# Mutating a minibinder against a probable nicotinate-nucleotide adenylyltransferase

The target was a probable nicotinate-nucleotide adenylyltransferase from a Chloroflexota bacterium.

Target sequence: MKRGILGGTFDPVHRAHVELAECAQEQLALDSVLWIPAGDPWRKKGRTIAPAEDRLAMVRLTVETKPTWSVSTSELERKSPTYSVDTLEELREQHEGDNFTLVLGQDALEDLPNWHEPKRLIQLTTLAVAVRGDKRQTNTELEALLPGLSKRVTWLDMPQLPFSATQVRTLASQGTPLVGFVPTAVEAYIRAHHLYGAS

Starting minibinder: SEDDAELKFALIFLEHFQKEARKGDIKFSQYEKYLRKHRSDFKGLSPDDLDELIDLLKKGKDGDISLSDFDRKIRDMIRRVRRR

Modelled complex:
Amino acid sequence: MKRGILGGTFDPVHRAHVELAECAQEQLALDSVLWIPAGDPWRKKGRTIAPAEDRLAMVRLTVETKPTWSVSTSELERKSPTYSVDTLEELREQHEGDNFTLVLGQDALEDLPNWHEPKRLIQLTTLAVAVRGDKRQTNTELEALLPGLSKRVTWLDMPQLPFSATQVRTLASQGTPLVGFVPTAVEAYIRAHHLYGAS
Amino acid sequence: SEDDAELKFALIFLEHFQKEARKGDIKFSQYEKYLRKHRSDFKGLSPDDLDELIDLLKKGKDGDISLSDFDRKIRDMIRRVRRR
């Protein structure tokens, strides 16, 4: 089984996450996409993130629209720190014979040499990456830092979309409707639970 | 208001297209596909303006418009949308 893995804080989940998952699944013929909300994201310290139960609920509302999408709570249940390599090792044990594809934005790919055990990580999974700039230049720079990486990367044919979690949080705090920025059910959840200062 | 939010959404996309065109790195085919799939998200544009935008993206894909002309037409559309 070809299984896509989409990790993130999802604070909140938004349309760029949805498009990334859809493009990866379509272009690589993935059988499924597993969405993995981060527990305590070490790179987000310095700001309050929405409670894990709310982030999980919003991801669940998003994935329920597609039968081939599902959610794992494994990182939410794990004590800090949470490392992607550990999550992938768990998934390999649970899903023997499956092929994993880690679905990333290009900024995440560029940071990947700084992740925990990046050499081990690229042995466990291939990568599907949304391009943002010149992918030839990026491949050269990253291959120098992490030999073998370029053989693991497939570049997705999708545009860079102008959506971000920060933008959504700002619009919500201003009472601005979120039409087009998040799935409709996620907007309703944000309002009902007064997330990000929404009314 | 919801009308103001729909306008803001459309303007964010239009300004994004200008930024990418000015860098020379706009993925016309992918944006055309995206707008056709998500027409209902662009209610802040009149139907005529949305059709024009999709046509501009198609022309960019086909090589039938220069990046500078694409940028200029997007700028003109932004001005029309902001005057509403």
């Amino acid at each position: 089984m070809k299984r896509g893995i989409l990790g993130g804080t999802f604070d909140p989940v938004h349309r760029a996450h949805v498009e990334l998952a859809e493009c990866a699944q379509e272009q690589l013929a993935l059988d499924s996409v597993l969405w993995i909300p981060a527990g305590d994201p070490w790179r987000k310290k310095g700001r309050t993130i929405a409670p894990a139960e709310d982030r999980l609920a919003m991801v669940r509302l998003t994935v329920e629209t597609k039968p081939t999408w599902s959610v794992s709570t494994s990182e939410l249940e794990r004590k800090s720190p949470t490392y992607s390599v550990d999550t992938l090792e768990e998934l390999r044990e649970q899903h023997e014979g499956d092929n994993f594809t880690l679905v990333l934005g290009q900024d995440a790919l560029e940071d990947l040499p700084n992740w925990h055990e990046p050499k081990r990580l690229i042995q466990l999974t291939t990568l599907a990456v949304a391009v943002r700039g010149d992918k030839r230049q990026t491949n050269t720079e990253l291959e120098a830092l992490l030999p073998g990486l370029s053989k693991r990367v497939t570049w997705l044919d999708m545009p860079q979309l102008p959506f971000s979690a920060t933008q959504v949080r700002t619009l919500a705090s201003q009472g601005t409707p979120l039409v087009g920025f998040v799935p409709t059910a996620v907007e309703a959840y944000i309002r009902a639970h007064h997330l990000y200062g929404a009314s | 208001s919801e009308d103001d939010a729909e306008l803001k959404f459309a303007l964010i996309f239009l300004e994004h297209f200008q930024k990418e065109a000015r860098k020379g790195d706009i993925k016309f085919s992918q944006y055309e596909k995206y707008l056709r799939k998500h027409r209902s998200d662009f209610k802040g544009l009149s139907p005529d303006d949305l059709d024009e935008l999709i046509d501009l993206l198609k022309k960019g894909k086909d090589g039938d418009i220069s990046l500078s002309d694409f940028d200029r037409k997007i700028r003109d559309m932004i001005r029309r949308v902001r005057r509403r």

All structures and binding effects described here were computed, not measured.

## p.Phe9Ala

The p.Phe9Ala mutant was predicted to bind more weakly than the starting design. Phe9, on the binder's first helix, lay against target loop residues Phe163, Gly180 and Phe181. Alanine reached only Phe181, probably leaving much of this nonpolar patch uncovered. The starting design remained the parent sequence.

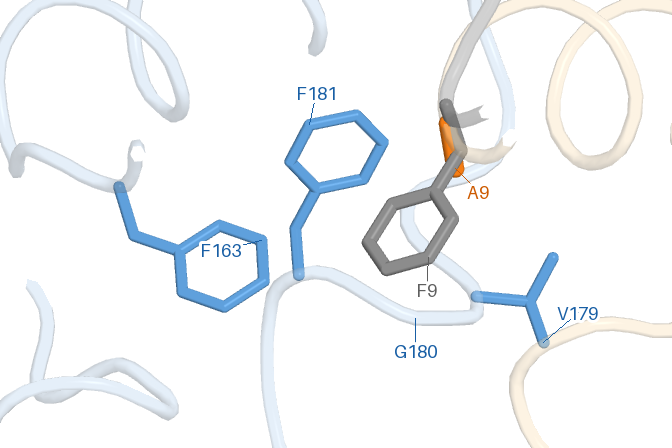
Binder mutation p.Phe9Ala beside target Phe163, Gly180 and Phe181, with the old side chain gray, the new one orange and target residues blue. Only one of the repeated predictions is pictured each time, with dashes for its possible hydrogen bonds; the text counts only contacts that most of the models share.

## p.Gln30Leu

With p.Gln30Leu, predicted affinity increased. On the binder's second helix, Gln30 had hydrogen-bonded to target Asp157 and rested against Asp157, Met158 and Pro159. Leucine gave up the hydrogen bond but kept those neighbors, suggesting that a nonpolar side chain suited the methionine and proline better. This mutant became the parent sequence.

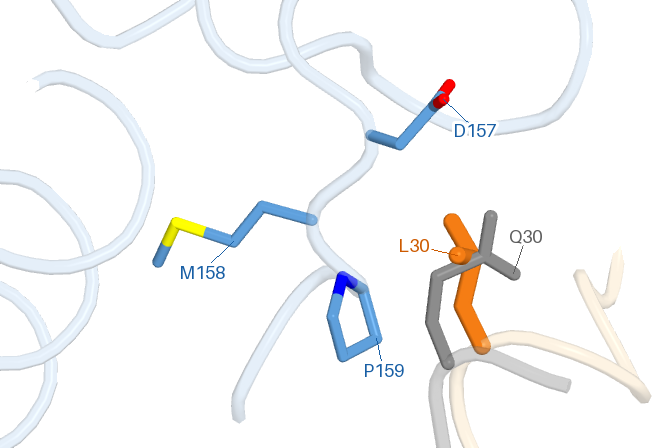
Binder mutation p.Gln30Leu with target Asp157, Met158 and Pro159.

## p.Phe13Leu

Computed binding went down with p.Phe13Leu. The first-helix phenylalanine had spanned target Leu161, Pro162 and Phe163, whereas leucine touched only Pro162. Binder Tyr34 picked up contacts with target Arg15 and Pro159, but these apparently could not offset the loss of the broad ring. Phe13 was retained.

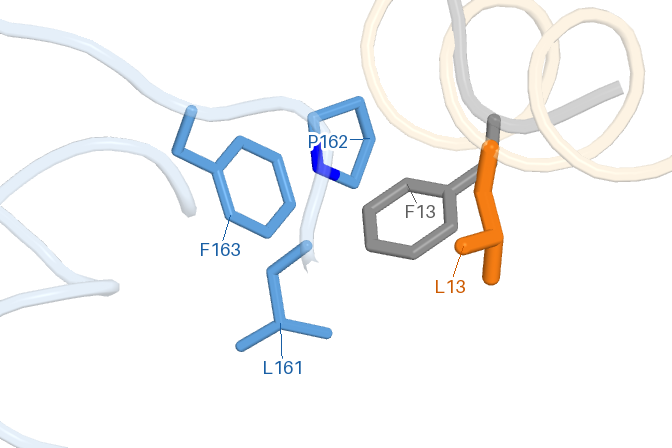
Binder mutation p.Phe13Leu with target Leu161, Pro162 and Phe163.

## p.Leu30Phe

The p.Leu30Phe mutation left predicted affinity about the same. The ring left target Asp157, kept Met158 and Pro159, and reached Cys23 and Leu161, while binder Lys27 formed a salt bridge with Asp157. However, binder Phe13 and Tyr34 both lost Leu161, so gains and losses may have canceled. Leu30 stayed.

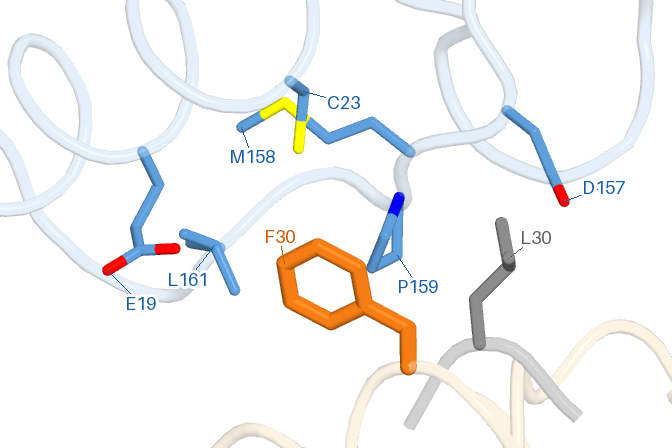
Binder mutation p.Leu30Phe among target Cys23, Asp157, Met158, Pro159 and Leu161.

## p.Phe17Leu/p.Glu20Gln

Together, p.Phe17Leu/p.Glu20Gln were predicted to strengthen binding. Both lay on the first helix, where residue 17 had no consistent target contact and residue 20 only grazed target Gln160, before and after. Elsewhere, binder Tyr34 gained packing against target Pro159, and binder His38 a hydrogen bond to Glu19. The effect may have been indirect, and neither mutation could be credited alone. Both entered the parent sequence.

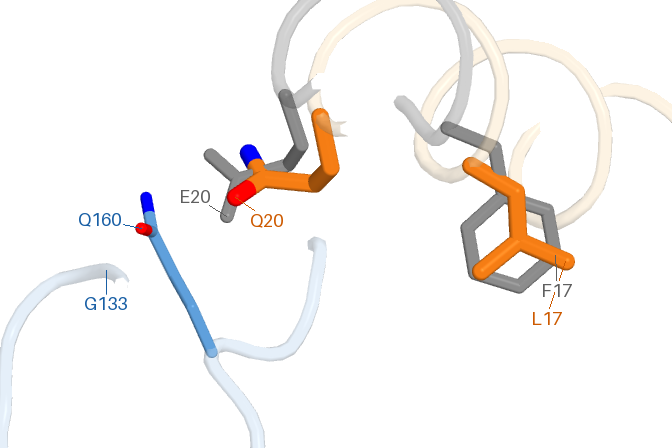
Binder mutations p.Phe17Leu/p.Glu20Gln, shown with target Gly133 and Gln160.

## p.Tyr31Thr

Predicted affinity decreased sharply with p.Tyr31Thr. From the second helix, Tyr31 had leaned on target Pro159 and Gln160 and hydrogen-bonded to the Gln160 backbone. Threonine also has a hydroxyl, but was presumably too short to take over, and it merely brushed Pro159. Binder Tyr34 lost its contact with that proline too. The mutation was dropped.

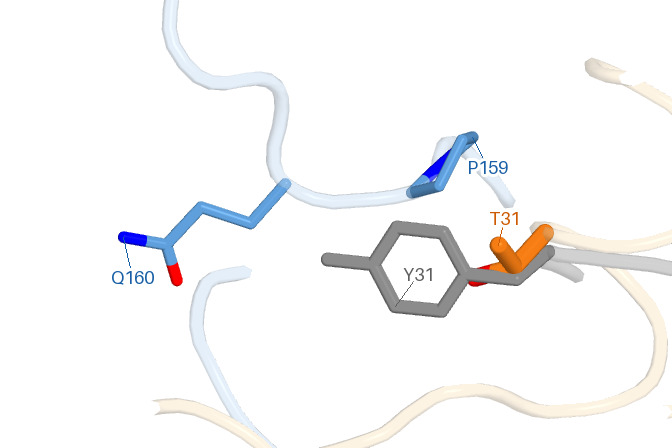
Binder mutation p.Tyr31Thr with target Pro159 and Gln160.

## p.Phe13Leu/p.His38Asn

The p.Phe13Leu/p.His38Asn mutant was predicted to bind more weakly. Leu13 scarcely reached target Pro162 and missed Leu161 and Phe163 altogether. On the second helix, Asn38 lost the hydrogen bond that histidine had made to target Glu19. Since p.Phe13Leu had already lowered computed binding alone, it could have accounted for the result, leaving the asparagine's share unknown. Neither was kept.

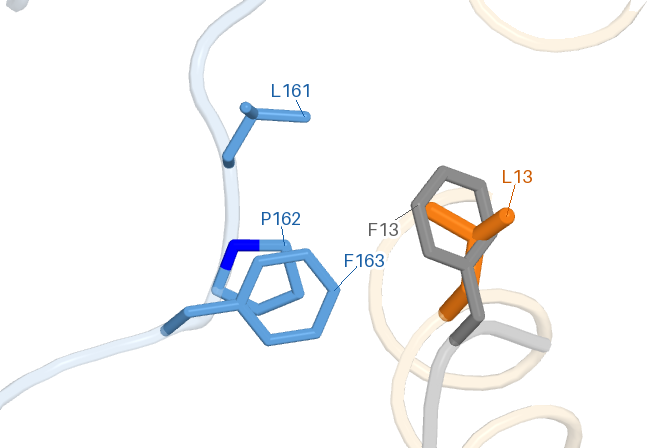
The p.Phe13Leu mutation of this pair, with target Leu161, Pro162 and Phe163.

## p.Phe9Ala/p.His38Phe

Computed binding was essentially unchanged by p.Phe9Ala/p.His38Phe. Ala9 still touched target Gly180 and Phe181 but lost Phe163. Phe38 traded the hydrogen bond to target Glu19 for packing against Glu19, Glu22 and Cys23, and binder Lys37 lost its salt bridges to those glutamates. Given the earlier predicted cost of p.Phe9Ala, the new ring may have compensated, but it was never tried alone. The parent sequence stood.

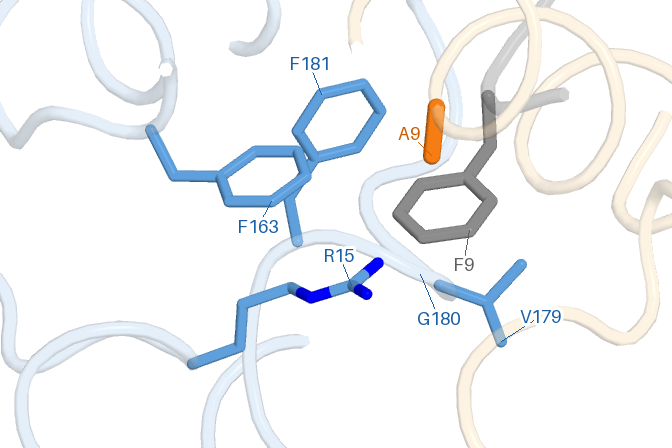
The p.Phe9Ala mutation of this pair, with target Phe163, Gly180 and Phe181.

## p.Glu6Ile

The p.Glu6Ile mutation was predicted to stabilize the complex. Near the start of the first helix, glutamate and isoleucine alike only skimmed target Val179. Binder Phe9 gained contact with target Arg15, while binder Phe13 lost Phe163. Removing a charge beside a nonpolar loop could have helped, though the contacts offered no clear explanation. Ile6 joined the parent sequence.

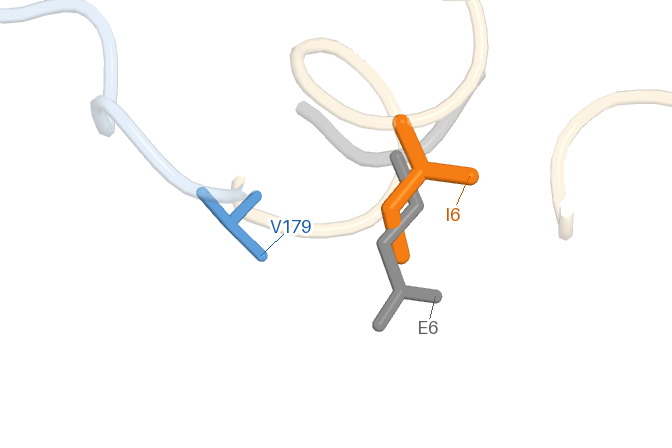
Binder mutation p.Glu6Ile near target Val179.

## p.Ala5Ile

Predicted affinity showed no real change with p.Ala5Ile. Ala5, on the first helix, had touched only target Pro177, and isoleucine extended to Leu171, Thr176 and Phe181 as well. The largely nonpolar surface accommodated the branched side chain, but why the extra packing earned nothing was unclear. Ala5 remained.

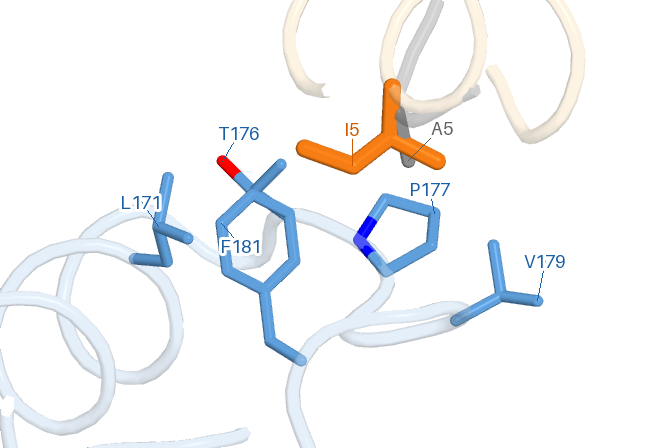
Binder mutation p.Ala5Ile among target Leu171, Thr176, Pro177 and Phe181.

## p.Gln20Phe

The p.Gln20Phe mutation was predicted to weaken binding. Phenylalanine settled against target Gln160, which glutamine had hardly touched, but that polar side chain was probably a poor partner for the ring. Binder Lys27 and Asp25 also came close to target Asp134, and the two aspartates may have repelled each other. Gln20 was kept.

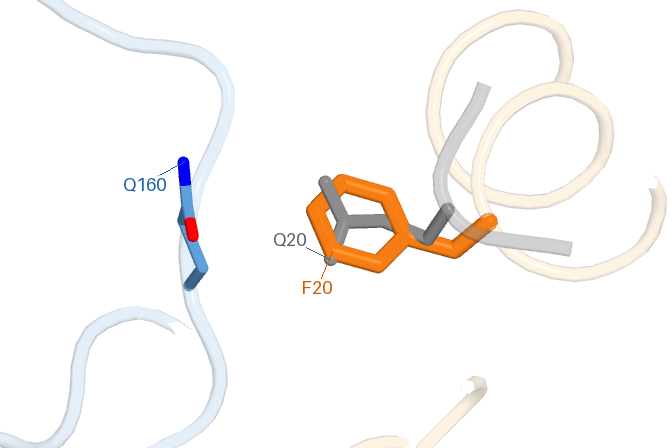
Binder mutation p.Gln20Phe beside target Gln160.

## p.Phe9Tyr/p.Leu30Ala

For p.Phe9Tyr/p.Leu30Ala, computed binding went down. Tyr9 held on to target Phe163, Gly180 and Phe181 but lost Arg15, as did the hydrogen bond from binder Tyr34. Ala30 touched target Met158 and Pro159, where leucine had touched Asp157 and Pro159. Either the added hydroxyl or the reduced bulk at position 30 could have been responsible, and neither was carried forward.

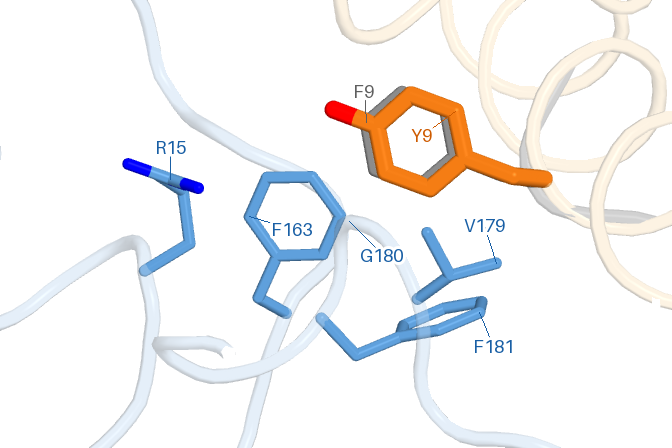
The p.Phe9Tyr mutation of this pair, with target Arg15, Phe163, Gly180 and Phe181.

## p.Phe13Ser

The p.Phe13Ser mutant was predicted to bind much more weakly. Phe13 had rested on target Pro162 in this parent sequence, and serine made no lasting target contact. Binder Phe9 and Tyr34 also let go of target Arg15. Taken with the leucine mutants, this suggested that position 13 needed a large hydrophobic side chain, perhaps partly to support its neighbors. Serine was not adopted.

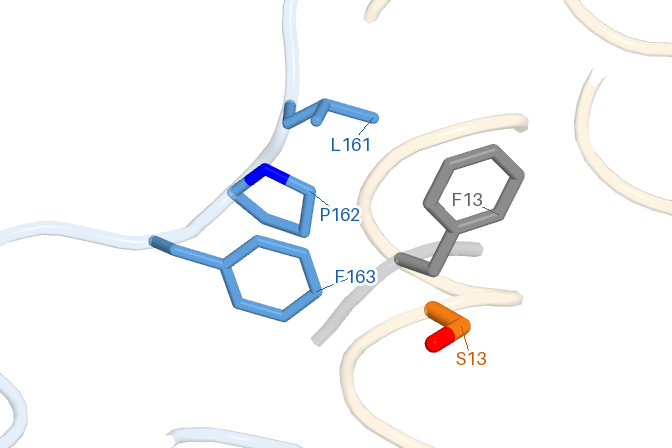
Binder mutation p.Phe13Ser with target Leu161, Pro162 and Phe163.

## p.Leu30Phe in the p.Glu6Ile/p.Phe17Leu/p.Glu20Gln background

In this background, p.Leu30Phe was predicted to destabilize the complex substantially. The ring again left target Asp157 to binder Lys27 and lay against Met158, Pro159 and Leu161, though without reaching Cys23. Along the first helix, Phe9 lost contact with target Arg15, Phe13 with Pro162, and His16 its packing on Gln160. The same mutation had been neutral earlier, so room for the ring seemed to depend on the rest of the binder and how it sat. Leu30 was retained.

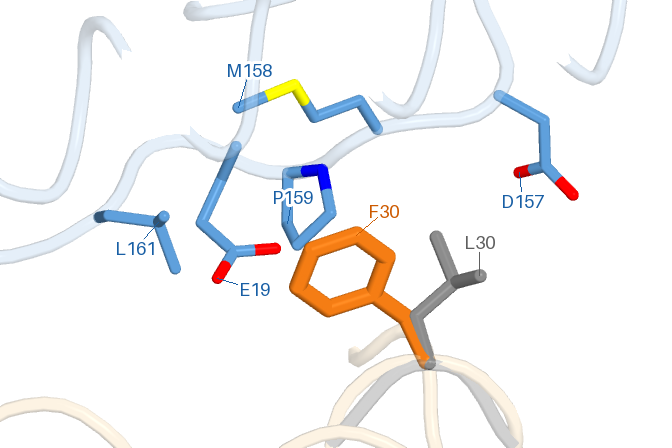
Binder mutation p.Leu30Phe with target Asp157, Met158, Pro159 and Leu161, the old binder superimposed on the new pose.

## p.Ala5Trp

With p.Ala5Trp, predicted affinity fell steeply. Tryptophan added target Thr176 to alanine's contact with Pro177, but did not reach Leu171 or Phe181 as isoleucine had. Binder Phe9 and Tyr34 both lost target Arg15. The rigid indole was probably too bulky here and may have shifted the binder. It was discarded.

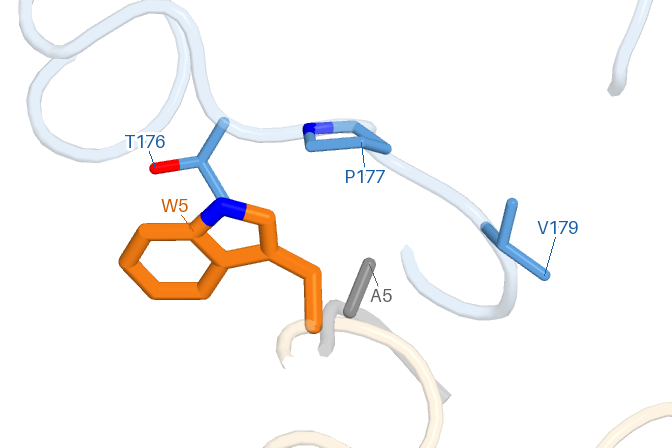
Binder mutation p.Ala5Trp with target Thr176, Pro177 and Val179.

## The final design and what the target favors

The best design carried p.Glu6Ile/p.Phe17Leu/p.Glu20Gln/p.Gln30Leu. It was predicted to bind far more tightly than the starting design, with a confidently modelled interface.

Final minibinder: SEDDAILKFALIFLEHLQKQARKGDIKFSLYEKYLRKHRSDFKGLSPDDLDELIDLLKKGKDGDISLSDFDRKIRDMIRRVRRR

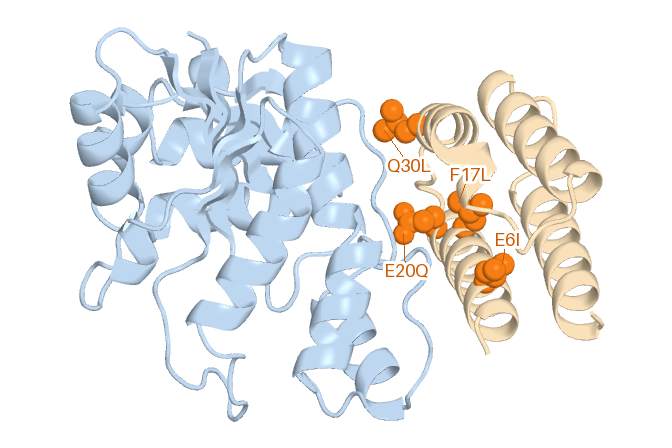
The final complex, with the target pale blue, the binder pale orange and side chains that differ from the start as orange spheres.

The predictions favored aromatic side chains against the target's loops: binder Phe9 on Phe163, Gly180 and Phe181, Phe13 on Pro162, and Tyr31 on Pro159 with a hydrogen bond to the Gln160 backbone. At binder position 30, they favored a medium-sized hydrophobe, leucine, beside target Pro159. At the margins they favored Ile6 and the Leu17/Gln20 pair, for reasons less clear.

Other modelled contacts were not tested individually. Binder Ile12 lay on target Pro162 and Phe181, and His16 hydrogen-bonded to the Gln160 backbone. The charged target helix found complementary partners, with Arg15 meeting binder Tyr34 and Asp41, Glu19 meeting Lys37 and His38, and Glu22 also pairing with Lys37.

The predictions argued against shrinking the aromatics at binder positions 9, 13 and 31, and against tryptophan at position 5 or phenylalanine at 20 or 30. Added bulk often made new contacts without raising computed binding, so the designs they favored kept the existing rings seated and avoided crowding them.